Researcher: Which surface of the target does the binder cover? The target is ribonuclease P protein subunit p29 from Phlebotominae, possibly just one domain, and the binder is a nanobody.

Target: MSSKHFICQRKGVSLDDAEMLHDLWSQYAEGFLKQHNINEDNVKSRSDLKDIVQKMELIGAKIEIKKAKCSSIVGTRGIIIMDSKNMLTLVNLAGRVIHLPKIDCVFEMSIGNLTLLVFGKFLTMRIADRCVKTYKNVLSHEL

Starting nanobody: QVQLVESGGGLVQPGRSLRLSCAASGYTVSNYYMAWYRQAPGKQRELVASITFSGRIKYADSVKGRFTISRDNGKNTVYLQMNSLKPEDTAVYYCNVNRRDYWGQGTQVTVSS

Structure prediction before any mutation:
Amino acid sequence: MSSKHFICQRKGVSLDDAEMLHDLWSQYAEGFLKQHNINEDNVKSRSDLKDIVQKMELIGAKIEIKKAKCSSIVGTRGIIIMDSKNMLTLVNLAGRVIHLPKIDCVFEMSIGNLTLLVFGKFLTMRIADRCVKTYKNVLSHEL
Amino acid sequence: QVQLVESGGGLVQPGRSLRLSCAASGYTVSNYYMAWYRQAPGKQRELVASITFSGRIKYADSVKGRFTISRDNGKNTVYLQMNSLKPEDTAVYYCNVNRRDYWGQGTQVTVSS
Repeated sequence: MSSKHFICQRKGVSLDDAEMLHDLWSQYAEGFLKQHNINEDNVKSRSDLKDIVQKMELIGAKIEIKKAKCSSIVGTRGIIIMDSKNMLTLVNLAGRVIHLPKIDCVFEMSIGNLTLLVFGKFLTMRIADRCVKTYKNVLSHEL
Repeated sequence: QVQLVESGGGLVQPGRSLRLSCAASGYTVSNYYMAWYRQAPGKQRELVASITFSGRIKYADSVKGRFTISRDNGKNTVYLQMNSLKPEDTAVYYCNVNRRDYWGQGTQVTVSS
């Protein structure tokens, strides 16, 4: 019974659990942007925005999938509950778990009034891509 | 930079209805836990209704069946529809985002004959 107890402690992320993660993440993300003096008035002029996004914790972020290999999940809104090297795992608004390869996805992420278009391939180990101008500038400088 | 502006309060007779509005700036209300609280004179502020970003709703037992929380994402506004008002509902009503310790002026609701 001991191994099953260990597994059960990590098993099943409800929509309630995901919403709690989102509440915490939202406070974190707002504080993080405030700490860096990022707001809707200056965000387009900030060359360091890509570096900030790369360093941000994503567990709890609310996203909307804009592009994915599986077209049936495009438009899905959900909360990221797991952020591994190559995968995002999210709970959608119906409470269903979706596993999303990072290399295959593009999503929107909102913080306050800001909306960021994020390419999942930039959230894996140094996979270069030319799709996001700000991200490409960071990657082209070989950070 | 965050502003929450409550409106729609007033003096009404028991049994009547009011709709409160909470206009938010600096937040997209559909992305956050939003709530209405109220505070009667000499009492602690208490939760009245809440709505999560996913649309899950909770009510205090004292208002269940009479009050309805909703949001209009196009107007970036959260509402509290208050029906069958009772004198016990008399309070200043506050809108709150993401459980933060930030409170505006609120809107007064007075239910009296």

Modeller: The site spans a helical face and neighbouring strands and loops. Every structure and binding outcome here is computed, with nothing measured. Numbering runs sequentially along each chain, not by an antibody scheme. Mutations are in the nanobody, and each mutant is compared with the template, the best design so far. The starting template has no reliably placed pose.

Researcher: What does Ser30Asp do in CDR1?

Modeller: Predicted binding is reduced. It adds a negative charge, but neither version docks convincingly, so contacts offer no explanation.

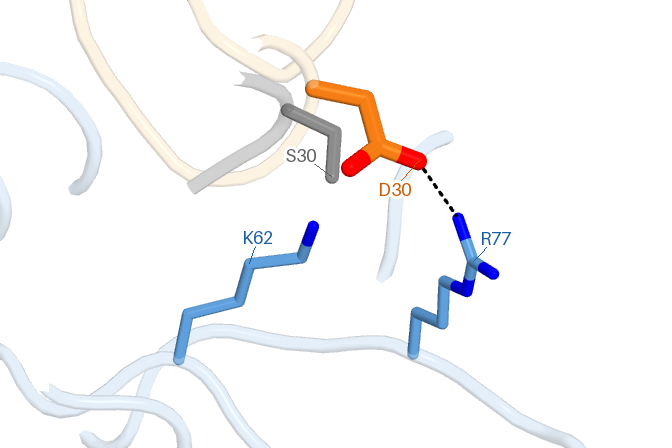
Ser30Asp near target Lys62 and Arg77, with the old side chain gray, the new one orange and target residues blue. Each close-up shows one of several predicted models, with close polar atoms joined by dashes; the text follows the consensus of the predictions, so the two can differ.

Researcher: And Tyr32Trp, in the same loop?

Modeller: It is predicted to impair binding. A bulkier ring replaces the phenol, and the pose remains uncertain.

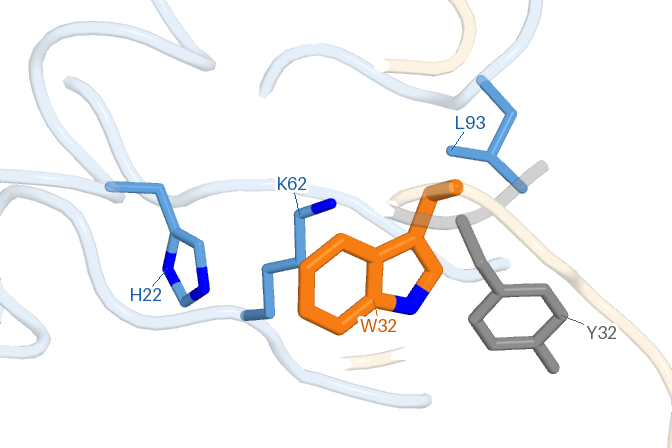
Tyr32Trp near target His22, Lys62 and Leu93, with the old binder laid onto the new pose.

Researcher: What about Thr28Asn, also in CDR1?

Modeller: Predicted binding is essentially unchanged. Asn28 only grazes the target's Asn113, and the template keeps threonine.

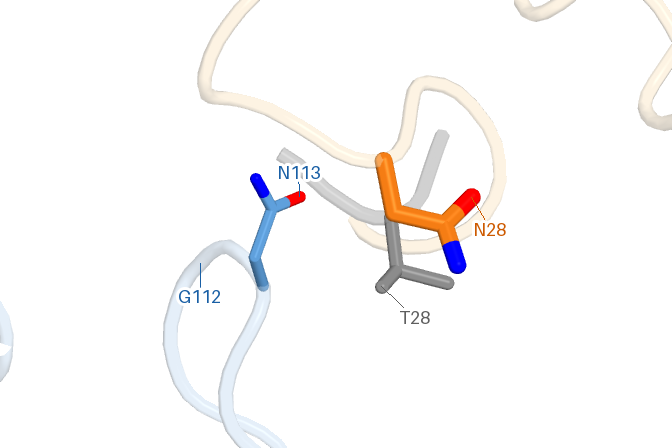
Thr28Asn near target Gly112 and Asn113.

Researcher: How does Tyr32Leu fare?

Modeller: It comes out behind in the prediction. Leucine gives up both ring and hydroxyl, but without a dependable pose the cause is unclear.

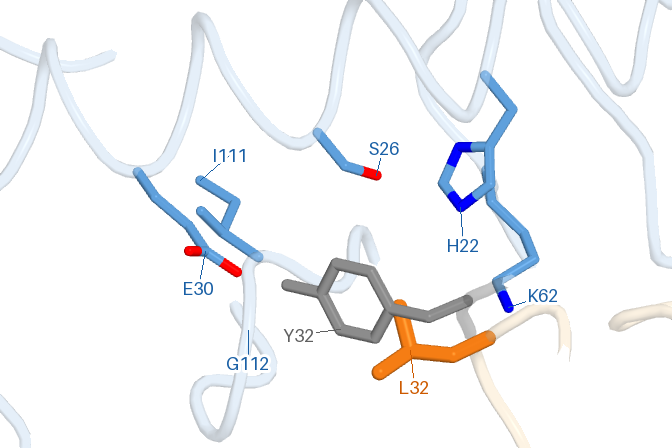
Tyr32Leu near target His22, Ser26, Glu30 and Gly112.

Researcher: And Phe53Leu, in CDR2?

Modeller: It is predicted to bind far more tightly. A defined pose emerges, with Leu53 nestled against the target's Glu19, His22, Lys62 and Ile79. A smaller, branched hydrophobic side chain may fit among them where a rigid ring does not. This mutant becomes the template.

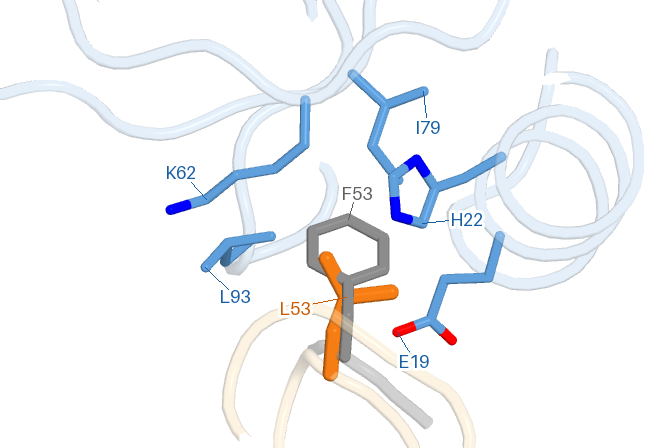
Phe53Leu near target Glu19, His22, Lys62 and Ile79.

Researcher: What happens with Asn98Thr in CDR3?

Modeller: Predicted affinity is much lower. Asn98 rests on the target's Asp23 and hydrogen-bonds to its backbone, while its own backbone bonds to Gln27. Thr98 makes only a hydrogen bond to Asp23. Elsewhere, binder Arg99 gains contact with Asp23 and Leu53 trades packing on Glu19 for a backbone bond, but Thr28 loses its backbone bond to target Gly112 and Tyr32 its packing there. That loosening of CDR1 may account for the cost.

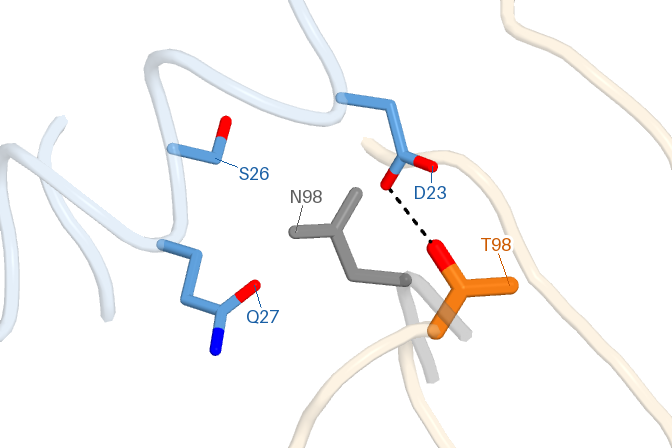
Asn98Thr near target Asp23, Ser26 and Gln27.

Researcher: What about Ser54Gln in CDR2?

Modeller: Predicted binding is sharply reduced. Ser54 sits against the target's Leu15 and Leu93 and hydrogen-bonds to Glu19 through both backbone and side chain. With glutamine the pose becomes unreliable, perhaps because the longer side chain cannot fit so close.

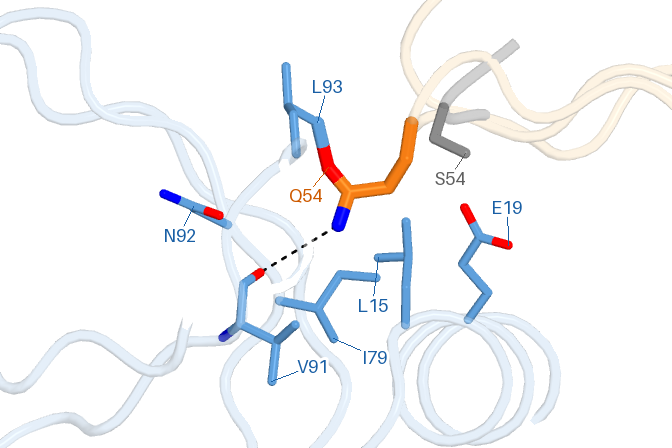
Ser54Gln near target Leu15, Glu19 and Leu93.

Researcher: And Asn98Leu?

Modeller: It falls far behind in the prediction, with no settled pose. Leucine is close to asparagine in size but cannot make its side-chain bond to target Asp23. Together with threonine, this suggests that the amide's reach and polarity both matter in this template.

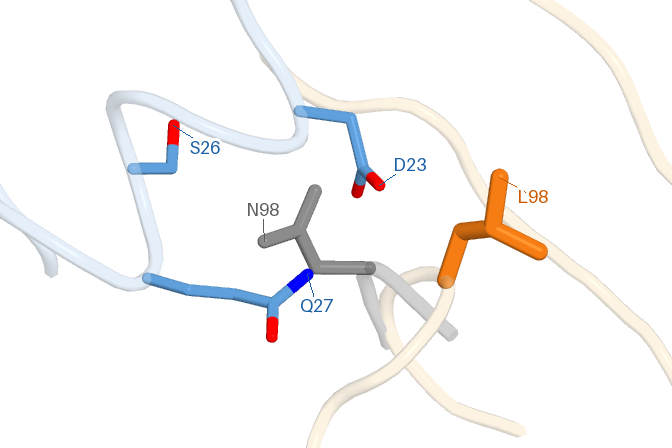
Asn98Leu near target Asp23, Ser26 and Gln27.

Researcher: What does Tyr32Ala do?

Modeller: It is predicted to impair binding severely. In this template Tyr32 lies against the target's Ser26 and Gly112 and hydrogen-bonds to the Gly112 backbone. Alanine is too short to replace those contacts, and docking becomes uncertain.

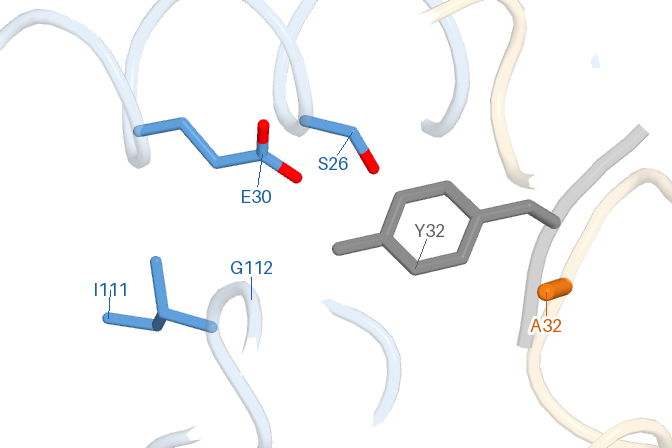
Tyr32Ala near target Ser26, Glu30, Ile111 and Gly112.

Researcher: How about Leu53Ser?

Modeller: Predicted affinity is far lower, and no clear pose survives. Small, polar serine probably leaves unfilled the space that leucine occupies beside target His22 and Ile79.

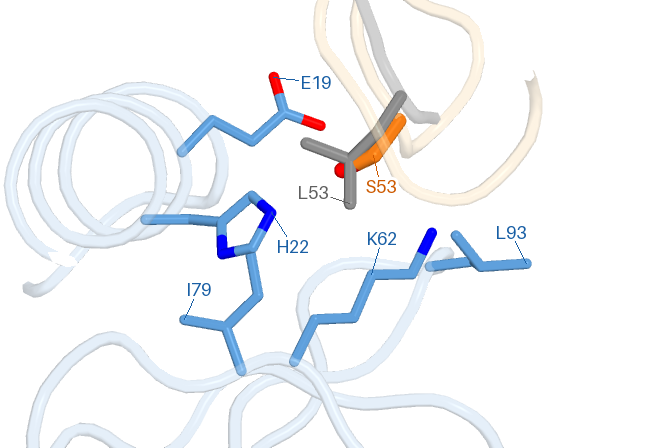
Leu53Ser near target Glu19, His22, Lys62 and Ile79.

Researcher: And Tyr32Asn?

Modeller: It is predicted to bind much more weakly, again without a trustworthy pose. Asparagine can donate a hydrogen bond, but likely lacks the length to reach target Gly112 as tyrosine does.

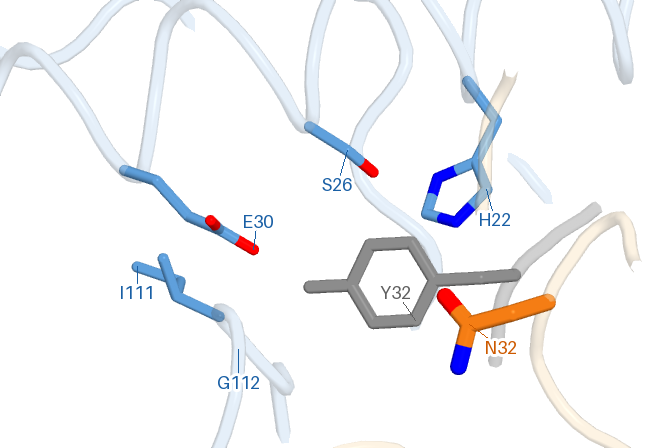
Tyr32Asn near target His22, Ser26, Glu30 and Gly112.

Researcher: What comes of Gly26His in CDR1?

Modeller: Predicted binding is improved. Gly26 makes a backbone-to-backbone hydrogen bond with the target's Asn113. Histidine keeps it and adds a hydrogen bond to Glu40, an acidic loop residue. The gain plausibly comes from reaching a new partner while keeping the old one. The template now carries His26 and Leu53.

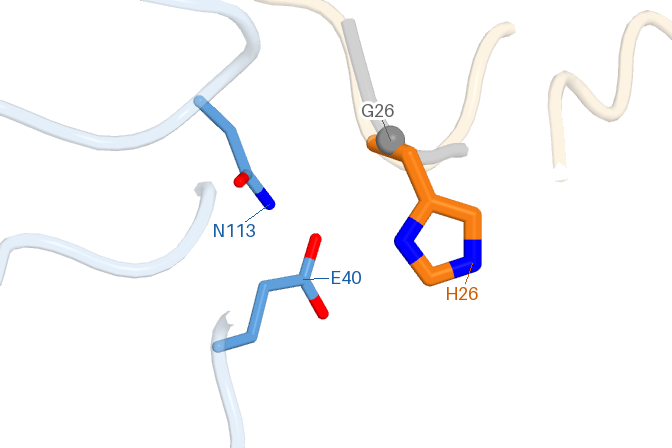
Gly26His near target Glu40 and Asn113.

Researcher: What about Arg56Leu in CDR2?

Modeller: Predicted affinity is lower. Arg56 leans on the target's Asp16 and forms a salt bridge with it, whereas leucine hardly reaches it. This acidic spot appears to favor a long, positively charged partner.

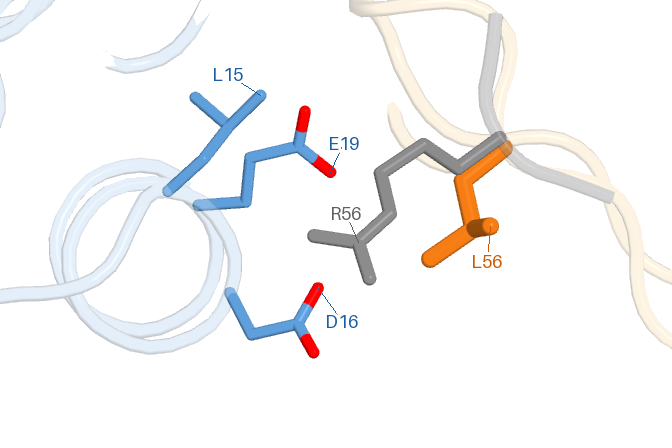
Arg56Leu near target Leu15, Asp16 and Glu19.

Researcher: How does Tyr32His compare?

Modeller: It comes out far behind in the prediction, and its placement is doubtful. Histidine is aromatic and polar, but its shorter side chain presumably cannot both cover target Ser26 and bond to Gly112.

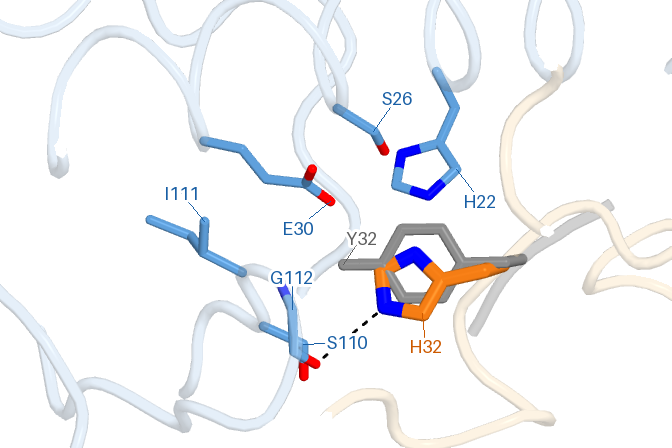
Tyr32His near target His22, Ser26, Glu30 and Gly112.

Researcher: And Leu53Lys?

Modeller: It is predicted to bind more weakly. The nanobody adopts a different pose, with the Lys53 backbone hydrogen-bonding to target Glu30 and leucine's packing gone. A charged side chain seems ill suited to the original spot, which includes the target's own Lys62.

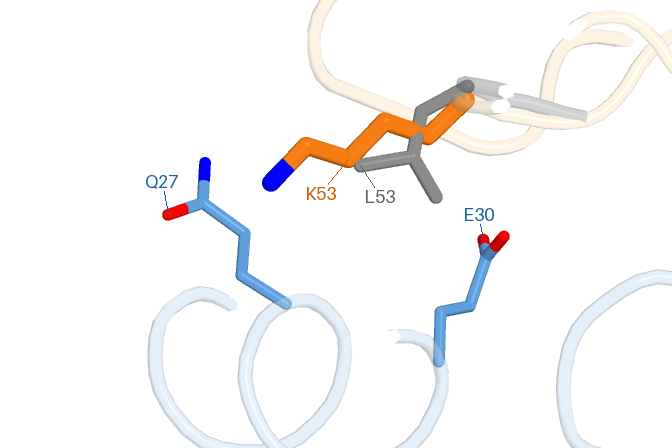
Leu53Lys near target Gln27 and Glu30, with the old binder laid onto the new pose.

Researcher: What does Tyr32Phe do?

Modeller: Predicted binding is greatly reduced, and the pose is no longer dependable. Only the hydroxyl is removed, which points to its bond with the target's Gly112 backbone as an anchor. None of the other replacements would put a donor in the same place either.

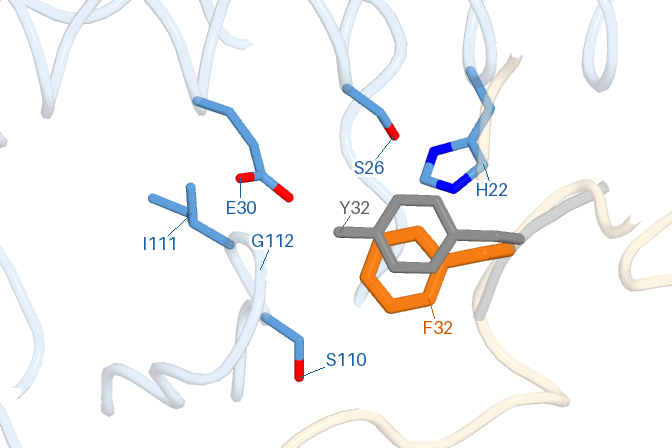
Tyr32Phe near target His22, Ser26, Glu30 and Gly112.

Researcher: What about Asp101Arg in CDR3?

Modeller: It is predicted to improve binding. Asp101 has no lasting contact, while arginine lies along the target's Gln27 and Glu30 and forms a salt bridge with Glu30. Reversing the charge likely suits this acidic helix. Other contacts shift too: binder Tyr32 gains packing on target His22, Arg99 on Asp23, and Leu53 on Leu93 in place of Glu19. His26 loses its backbone bond to Asn113, and Asn98 its bond to the Asp23 backbone. The mutation is carried forward.

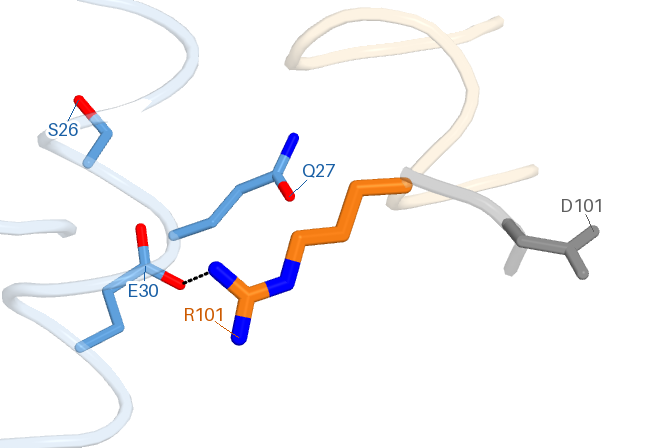
Asp101Arg near target Ser26, Gln27 and Glu30.

Researcher: Which design is best overall?

Modeller: The one combining Gly26His, Phe53Leu and Asp101Arg. It is predicted to bind far more tightly than the start, though confidence in its interface is only moderate.

Final nanobody: QVQLVESGGGLVQPGRSLRLSCAASHYTVSNYYMAWYRQAPGKQRELVASITLSGRIKYADSVKGRFTISRDNGKNTVYLQMNSLKPEDTAVYYCNVNRRRYWGQGTQVTVSS

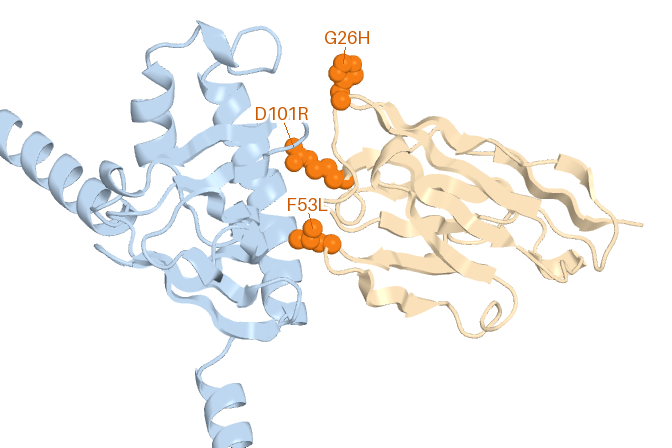
The whole final complex, with the target pale blue, the binder pale orange and the side chains that differ from the start as orange spheres.

Researcher: So what does this target want from a binder?

Modeller: The predictions favor positive charges along its acidic helix: binder Arg56 pairs with target Asp16 and Glu19, Arg99 with Asp23, and Arg101 with Glu30. In CDR2 they favor a medium-sized aliphatic residue at 53, against target His22, Ile79 and Leu93, and a small hydrogen-bonding serine at 54, facing Glu19. In CDR1 they favor tyrosine at 32, bonded to the target's Gly112 backbone, and histidine at 26, reaching Glu40.

Further support in the model comes from binder Tyr27 and Tyr102 bonding to target Glu30, Thr28 to Gly112, Asn31 to His22 and Lys62, and Thr52 to Glu19, though these roles are largely untested.

The predictions argue against replacing Tyr32, even with phenylalanine, and against phenylalanine, serine or lysine at 53, glutamine at 54 and leucine at 56. Asparagine is also the safer choice at 98, where threonine and leucine both lower predicted affinity greatly, although it is not among the final design's main contacts.